The target is the histidine kinase-, DNA gyrase B-, and HSP90-like ATPase from Bacteroidia.

Target sequence: MVDIRMGFNLEEWYAHKLQGDVILKHVGSISPEMITHALDAVETHSQFKHQRLQTRKKLYNVFVECMQNLYHHVDPPPADLSVEGTSNFGIVIVVQDGSFFRITTGNFINRSKVSFIKDRIEQLNSLSDEEVRLLYRDILGNESISEKGGGGLGMLDIVRKTGNKLEYFLYPYDEEHVFFSLDVYIS

Starting minibinder sequence: MSREEVRRRLADAKRVLGPAAADLTEQEVVDFLRYLAARGIEADDQFSSATAFAYRFYKFVMKARQ

Computed backbone of the complex, before any changes:
């Protein structure tokens, strides 16, 4: 049982996440322009347009928080994945899988941030539904908390809207980088 | 719609969108809110956050400027 190619394979991860009825796939720079084009592509897709109004609203609101999380919180990718000096490399996939939509995001983080990010997500995942609602109300009422993240509500709002714990994965990529994967389900 | 709401929404959009929002205006916020109202849409009901509002607003403005 020795795998000399040990560790994470990004192309295999990507191919796996494309299983289902693909609505959107993007690999590369994350920008407001890209996000608006991605929103348009999702909203005009036949599988989205056939959903009830309430589901369409939920999907939009969750998707945009996922995109904001990428836009404002990604670290520079490994050098072999850099595109003309951009530091905002990310992967976005939206599929319909039966009765659910899945939004998958992927981005690189520096290894030095892994413990902080894991601790933060585990803290959010430890909250009851009531604690999530109360924390959301507290942050919404205090604009100063949002100074670094364009609102400070991203992953918390995802948990609040979905009612689910954050399903995340941390894949060591090389000595300095970890690939962070987040799956969000909407029905 | 109040001037206070318009200013708040513009400030939020600039915070959310960064440099991409540098030339967005209060009049464009007004235009977007009127566009929503004409379709029976209340912004607070449709958008759960400043982020959600900002991106739809940005798309509206970019399309209108074409």
């Amino acid at each position: 049982m020795v795998d000399i190619r040990m560790g994470f394979n990004l192309e295999e991860w990507y191919a796996h996440k494309l299983q289902g009825d693909v609505i959107l796939k993007h690999v590369g720079s994350i920008s407001p322009e890209m996000i608006t084009h991605a929103l348009d592509a999702v909203e005009t897709h036949s599988q989205f347009k056939h959903q009830r109004l309430q589901t369409r609203k939920k999907l939009y609101n969750v998707f945009v928080e996922c995109m904001q999380n990428l836009y404002h919180h990604v670290d520079p990718p490994p050098a072999d994945l850099s595109v003309e000096g951009t530091s905002n490399f990310g992967i976005v996939i939206v599929v319909q899988d039966g009765s659910f939509f899945r939004i998958t995001t992927g981005n690189f983080i520096n290894r030095s941030k892994v413990s902080f990010i894991k601790d933060r997500i585990e803290q959010l995942n430890s909250l009851s539904d009531e604690e999530v609602r109360l924390l959301y109300r507290d942050i919404l009422g205090n604009e100063s908390i949002s100074e670094k993240g364009g609102g400070g509500l991203g992953m918390l709002d995802i948990v609040r809207k979905t009612g689910n714990k954050l399903e995340y994965f941390l894949y060591p990529y090389d000595e300095e980088h970890v690939f962070f994967s987040l799956d969000v389900y909407i029905s | 719609m109040s001037r206070e709401e318009v200013r708040r929404r513009l400030a939020d959009a600039k915070r959310v969108l960064g440099p991409a929002a540098a030339d967005l205006t209060e009049q464009e916020v007004v235009d977007f809110l009127r566009y929503l109202a004409a379709r029976g849409i209340e912004a607070d009901d449709q958008f759960s956050s400043a982020t959600a509002f900002a991106y739809r607003f940005y798309k509206f403005v970019m399309k209108a400027r074409q």

All structures here are computed rather than measured, and the effect of each mutation is inferred from the predicted interface.

Round 1 tests R56S in helix 3 of the starting design, the first parent. The binder's Arg56 forms a salt bridge with target Glu43, lies against target Tyr60 and hydrogen-bonds to that tyrosine through its backbone. The mutation is predicted to be harmless but brings no gain, so the parent is retained. Ser56 keeps only the backbone bond, and binder Lys59 also loses contact with target Asp40. In this background, those charge pairs appear dispensable.

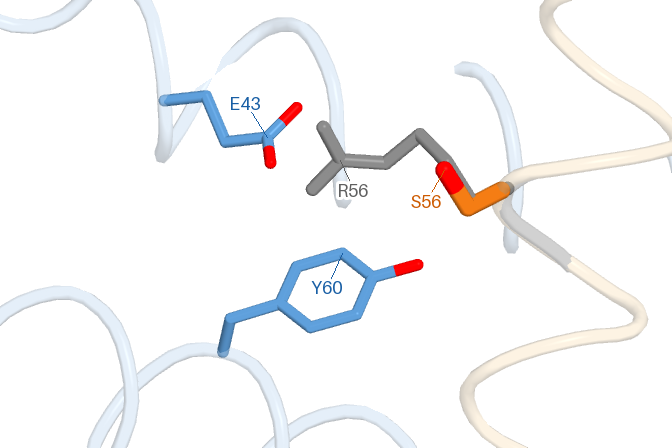
R56S beside target Glu43 and Tyr60, with the old side chain in gray, the new one in orange and target residues in blue. Here and below, any dashes link polar atoms that lie close in one sampled model; the description keeps to bonds found in a majority of the models.

Round 2 introduces T51L, earlier in the same helix, where the binder's Thr51 nestles against target Val64, Glu65 and Gln68. The variant is expected to be a much weaker binder and is set aside. Its placement on the target is too uncertain for contacts to be assigned. One possibility is that leucine fits poorly in a close, partly polar site.

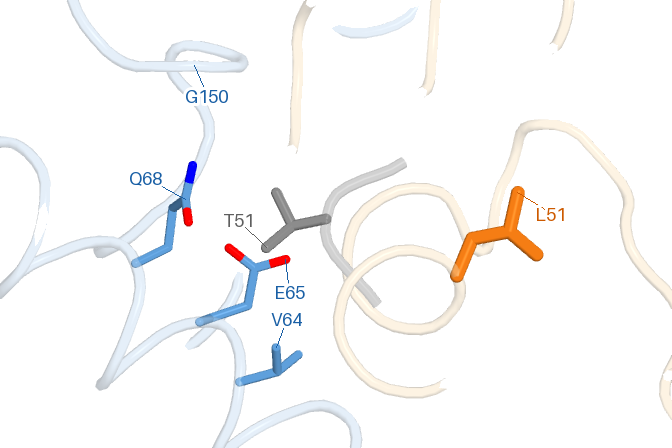
T51L overlaid on the parent's pose, with target Val64, Glu65, Gln68 and Gly150.

In round 3, T51V replaces the same threonine, facing target Val64, Glu65 and Gln68, with a residue of nearly identical shape. This is predicted to be very harmful and is not kept. Again, no reliable binding arrangement emerges. Because valine simply exchanges a hydroxyl for a methyl group, the two results suggest that the polarity of Thr51 matters, although it makes no modelled hydrogen bond to the target.

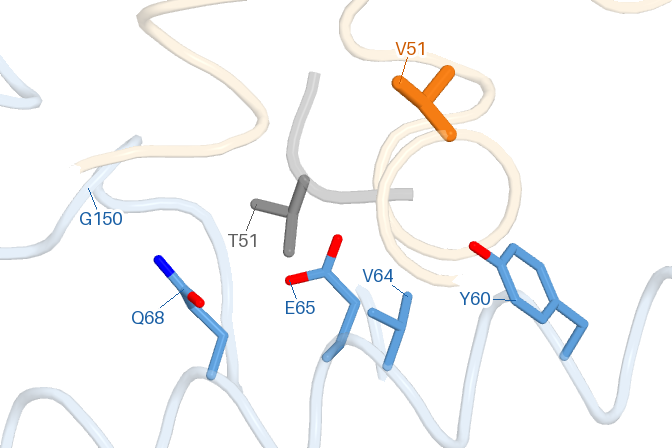
T51V overlaid on the parent's pose, with target residues including Val64, Glu65 and Gln68.

Round 4 reverses a charge in binder helix 1 with R15D. Arg15 rests on target Gly150 and hydrogen-bonds to its backbone. Predicted binding is essentially unchanged, and the parent stays. Asp15 makes no persistent target contact, and a hydrogen bond between binder Tyr58 and target Glu33 also disappears. Neither lost interaction seems to contribute much.

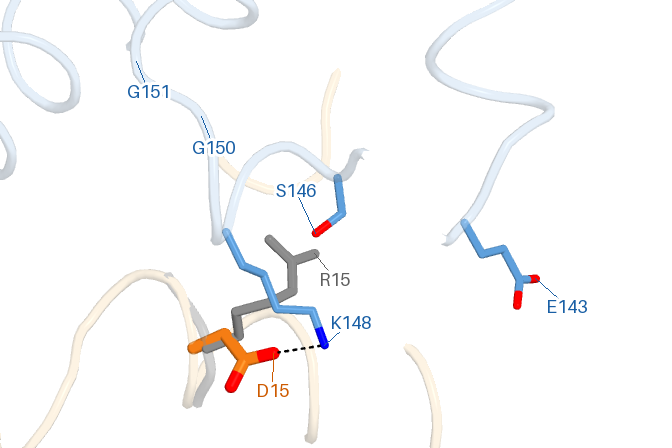
R15D with target Glu143, Ser146, Lys148, Gly150 and Gly151.

Round 5 examines Y55W in helix 3. The binder's Tyr55 contacts a hydrophobic patch of target Pro32, Ile35, Leu39 and Val64, and hydrogen-bonds to target Gln68. The variant is expected to be a much stronger binder and becomes the parent. Trp55 retains target Pro32, Ile35 and the Gln68 bond, and reaches target Tyr71 in place of Leu39 and Val64. The backbone of binder Leu17 gains a hydrogen bond to that same tyrosine, while binder Tyr58 loses its bond to target Glu33. The broader indole ring probably spans the patch better while still offering a hydrogen-bond donor.

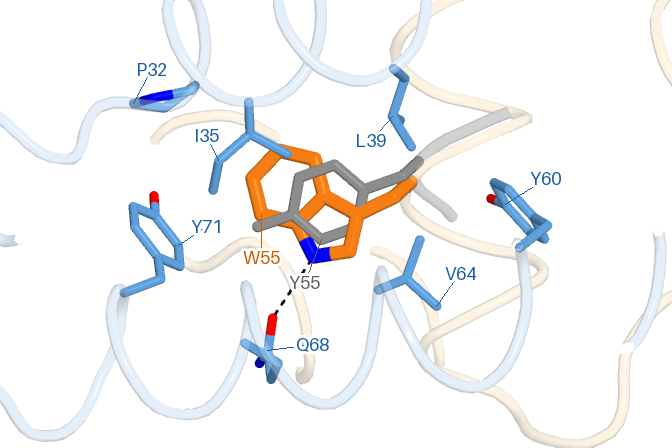
Y55W among target Pro32, Ile35, Leu39, Tyr60, Val64, Gln68 and Tyr71.

Round 6 places S48R in the loop before helix 3. Binder Ser48 sits against target Asn61, hydrogen-bonding to target Asn61 and Asp157 through its side chain and to target Asn61 and Tyr136 through its backbone. The mutation is predicted to be strongly harmful and is dropped. Arg48 still touches Asn61 but makes none of these bonds. Binder Gln46 also loses target Lys57 and Asn61, and binder Ala52 loses its backbone bond to target Tyr60. A bulky cation may dislodge the loop from a surface already rich in basic residues.

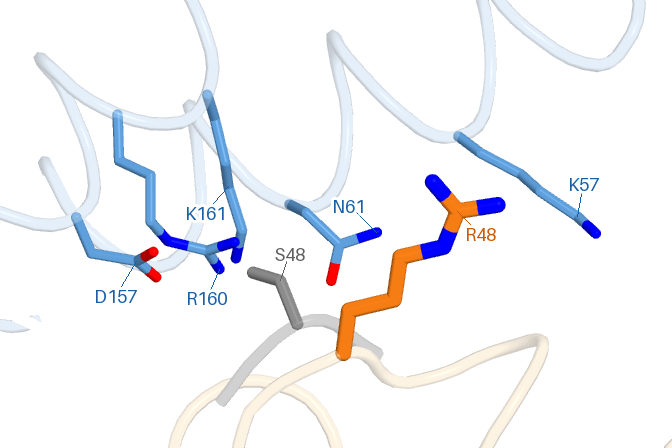
S48R with target Lys57, Asn61, Asp157, Arg160 and Lys161.

Round 7 tests K59I in helix 3, where binder Lys59 touches target Thr36 and forms salt bridges with target Asp40 and Glu43. The exchange is predicted to be harmless, without improving on the parent, which keeps its lysine. Ile59 gives up both salt bridges and lies against target Thr36 and Leu39. The added hydrophobic contact may offset the loss in this parent, where binder Arg56 also pairs with Glu43.

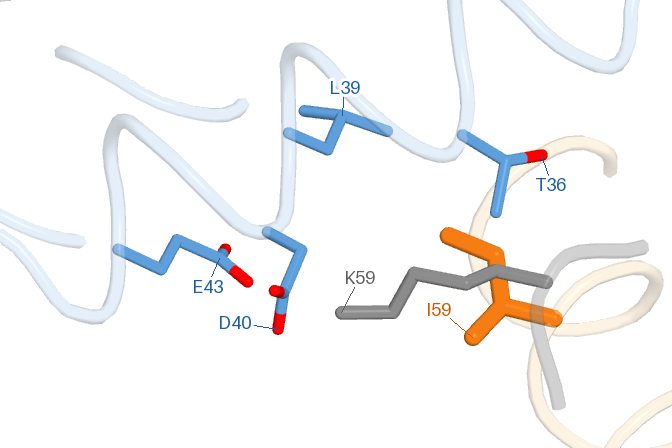
K59I with target Thr36, Leu39, Asp40 and Glu43.

Round 8 revisits binder position 56 with R56T. Arg56 still has its salt bridge to target Glu43, along with side-chain contact and a backbone bond to target Tyr60. Threonine is predicted to be helpful, and R56T joins Y55W in the parent. Thr56 hydrogen-bonds to Tyr60 through its side chain. Binder Ala52 loses its own bond to that tyrosine and takes over from binder Thr51 in touching target Val64. Since serine gave no gain here, threonine's branched side chain may be what holds the hydroxyl in a useful orientation.

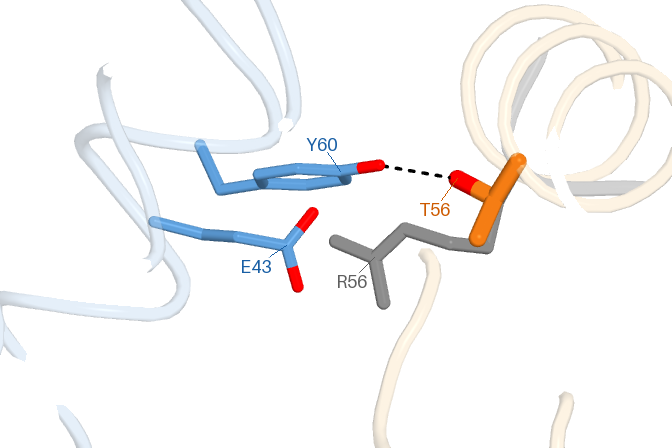
R56T beside target Glu43 and Tyr60.

In round 9, A20R alters the binder loop after helix 1, where Ala20 leans on target Pro32. Much weaker binding is expected, so the alanine stays. Arg20 still contacts the proline, and binder Asp45 gains a salt bridge to target Lys57, but binder Val16 loses its backbone bond to target His72. Accommodating the long side chain may shift the end of helix 1.

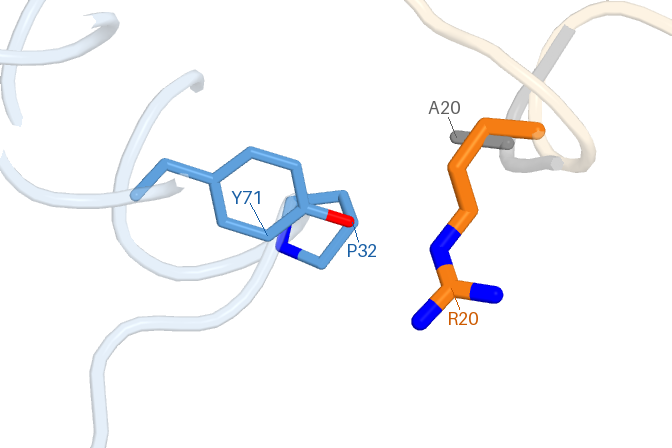
A20R near target Pro32 and Tyr71.

Round 10 makes K63Y near the end of helix 3, where binder Lys63 forms a salt bridge with target Asp40. The variant is expected to be a weaker binder and is not carried forward. Tyr63 finds no lasting partner on the target. The likely cost is the charge pair, which a neutral aromatic ring cannot supply.

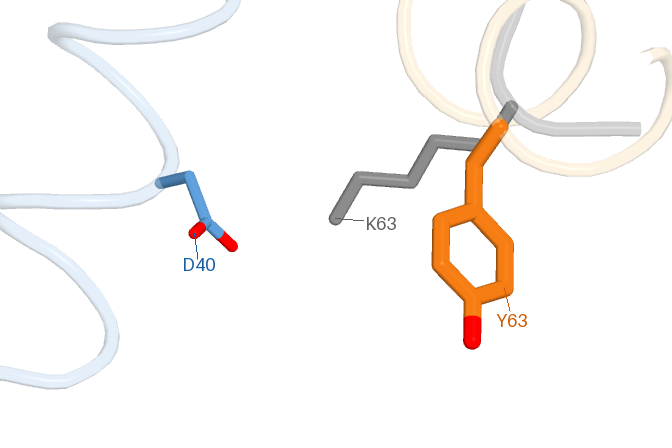
K63Y beside target Asp40.

Round 11 applies K59I to the Y55W+R56T parent. As before, binder Lys59 contacts target Thr36 and pairs with target Asp40 and Glu43. This time the mutation is predicted to be very harmful, and it is rejected. Ile59 again touches target Thr36 and Leu39. Added contacts from binder Ser48, Thr51 and Trp55 to target Arg160, Val64 and Thr36, respectively, do not compensate. The parents in rounds 7 and 11 differ only by R56T, suggesting that Lys59 matters more once Arg56 no longer shares the acidic patch. That explanation may be limited to designs with Trp55, since round 1 lost salt bridges from both positions without penalty.

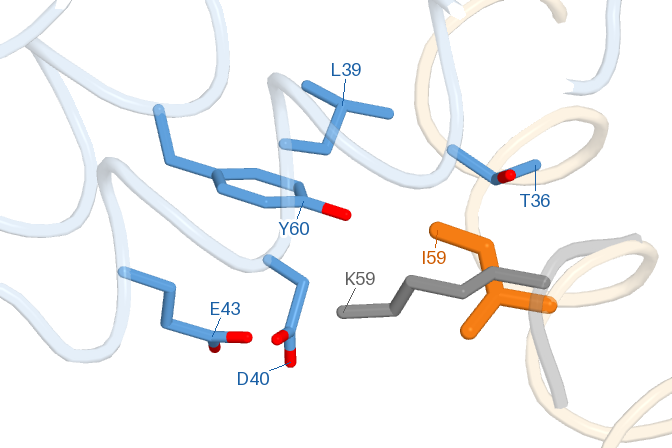
K59I with target Thr36, Leu39, Asp40, Glu43 and Tyr60.

Round 12 tests R34D in binder helix 2, where Arg34 has no consistent contact with the target. The charge reversal is predicted to be harmless, though no better, and the parent is unchanged. Asp34 likewise stays clear of the target, which probably explains the tolerance.

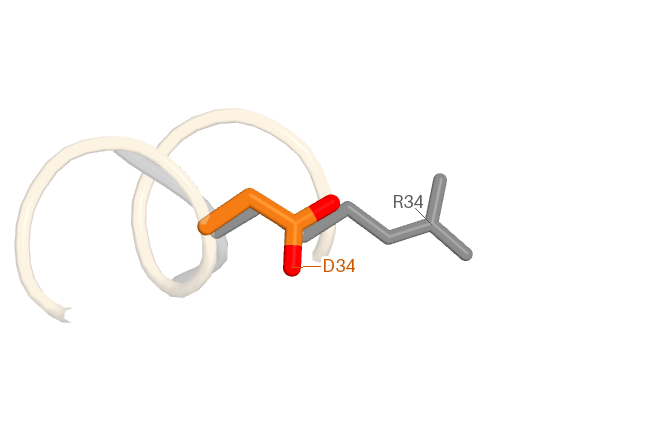
R34D, with no target residue near enough to be drawn.

Round 13 introduces L17F in helix 1. In this parent, binder Leu17 only grazes target Tyr71. The result is expected to be a far weaker binder, and leucine is retained. Phe17 engages the tyrosine no more closely, while binder Val16 loses its backbone bond to target Gln68 and binder Ala20 parts from target Pro32. The rigid ring may displace these neighbors.

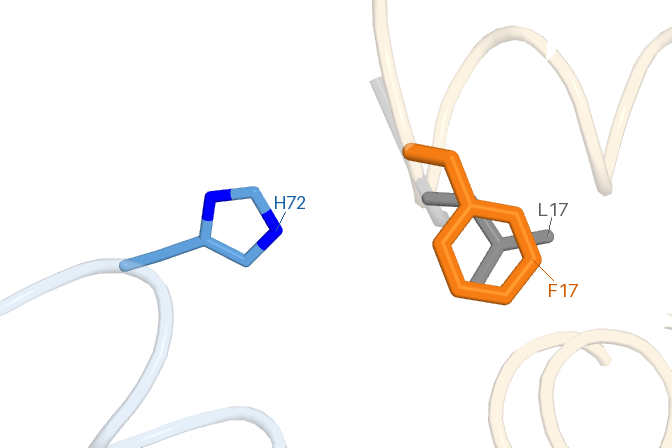
L17F near target His72.

Round 14 returns to the loop before helix 3 with S48G. Binder Ser48 now bonds to target Asn61 and Lys161 through its hydroxyl, and to Asn61 through its backbone. Binding is expected to be about the same, so the parent stands. Gly48 preserves the backbone bond and adds another to target Arg160. Together with round 6, this suggests that a small residue allowing the backbone to approach matters more than the hydroxyl.

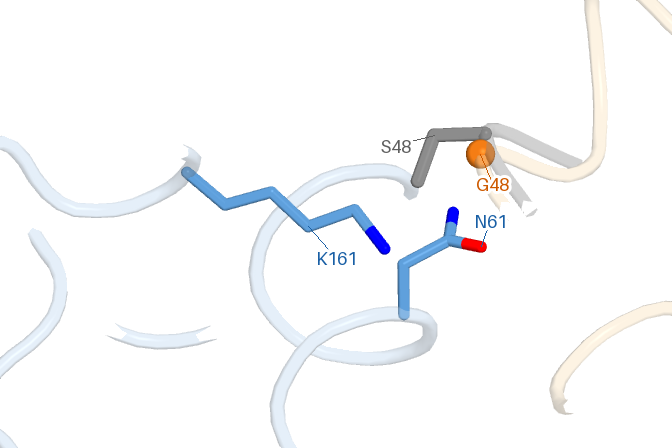
S48G with target Asn61 and Lys161.

In round 15, V16S changes a binder helix 1 residue whose backbone hydrogen-bonds to target Gln68 and His72. The mutation is predicted to be neutral and is not adopted. Ser16 maintains both bonds, and the backbone of binder Ser48 gains one to target Arg160. Position 16 appears to act through its main chain, which either residue can provide.

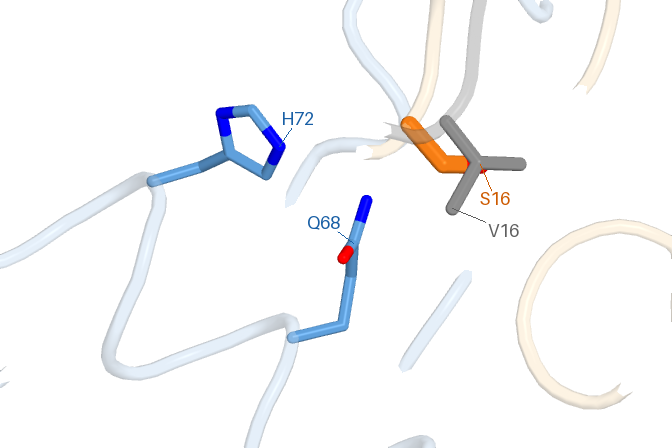
V16S beside target Gln68 and His72.

Round 16 examines Y58W in helix 3, where binder Tyr58 lies across target Pro32 and Thr36. Tryptophan is predicted to be highly harmful here and is discarded. Trp58 keeps only Thr36, and binder Ala20 also loses contact with Pro32. The larger ring may disturb the way these two binder residues fit around the proline.

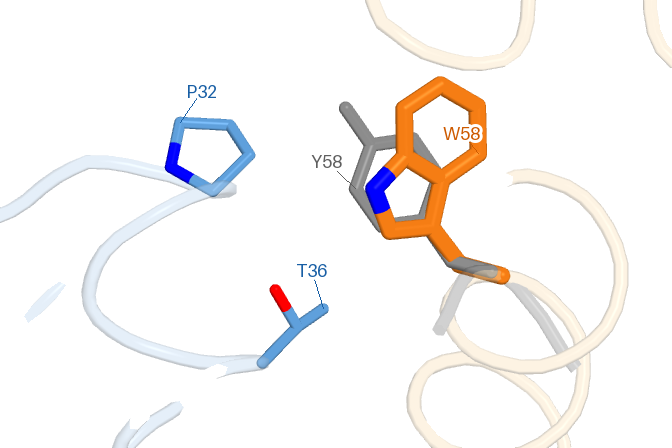
Y58W with target Pro32 and Thr36.

Round 17 tests D45I in the loop before helix 3, where binder Asp45 makes only marginal contact with target Lys57. A much weaker binder is expected, and the parent is kept. Ile45 is similarly peripheral, so the contacts do not explain the result. A lost long-range attraction to the lysine or an altered loop conformation could contribute.

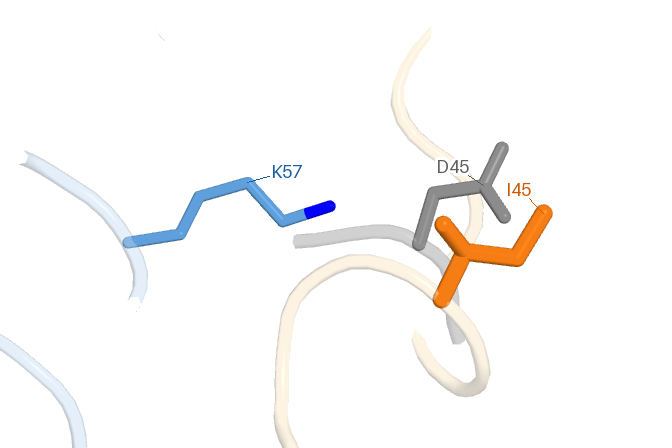
D45I near target Lys57.

Round 18 makes F47Y in the same loop, where binder Phe47 lightly brushes target Tyr60 and Asn61. The mutation is predicted to be helpful and is carried forward. Tyr47 settles more firmly against Tyr60. Its hydroxyl makes no modelled hydrogen bond to the target, so the benefit may come from better seating of the ring.

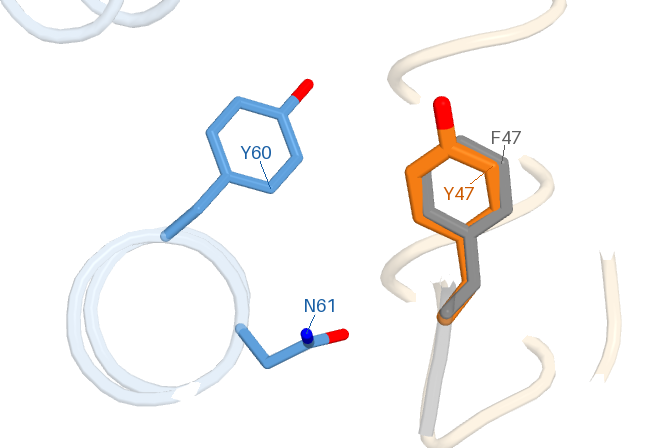
F47Y with target Tyr60 and Asn61.

The best design in the series is Y55W+R56T+F47Y. It has a confidently predicted interface and is expected to be a much stronger binder than the starting design.

Final sequence: MSREEVRRRLADAKRVLGPAAADLTEQEVVDFLRYLAARGIEADDQYSSATAFAWTFYKFVMKARQ

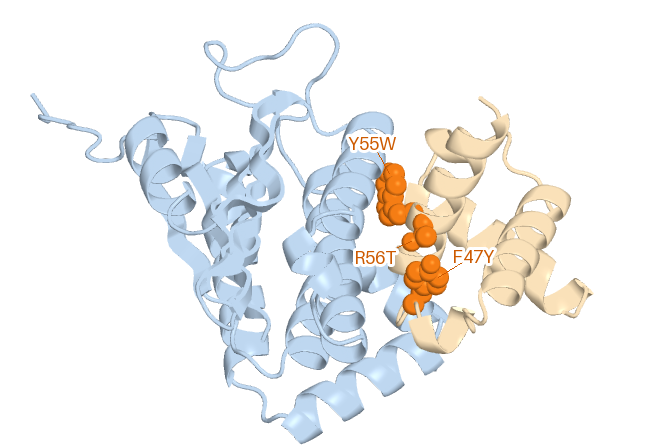
The final complex, with the target in pale blue, the binder in pale orange and the side chains changed by Y55W+R56T+F47Y as orange spheres.

For this target, the predictions favor an interface built around binder helix 3. Tryptophan at position 55 covers target Pro32, Ile35, Val64 and Tyr71 while hydrogen-bonding to target Gln68. Threonine at binder position 56 and tyrosine at 47 both engage target Tyr60. Binder Thr51 is preferred over leucine or valine beside target Glu65 and Gln68, and binder Tyr58 over tryptophan against target Pro32 and Thr36. Lysines at binder positions 59 and 63 complement the target's acidic patch of Asp40 and Glu43, with the lysine at 59 becoming important once position 56 is threonine.

Around this helix, the predictions favor small residues where the binder's loops meet the target, namely alanine at 20 and serine or glycine at 48. They also favor keeping binder Leu17 and Asp45, and preserving the backbone bonds from binder position 16 to target Gln68 and His72. Binder positions 15, 16 and 34 tolerate the substitutions tested. The changes to avoid are added bulk at 17, 20, 48 or 58, hydrophobic replacements at 45 or 51, and further loss of positive charge facing the acidic patch.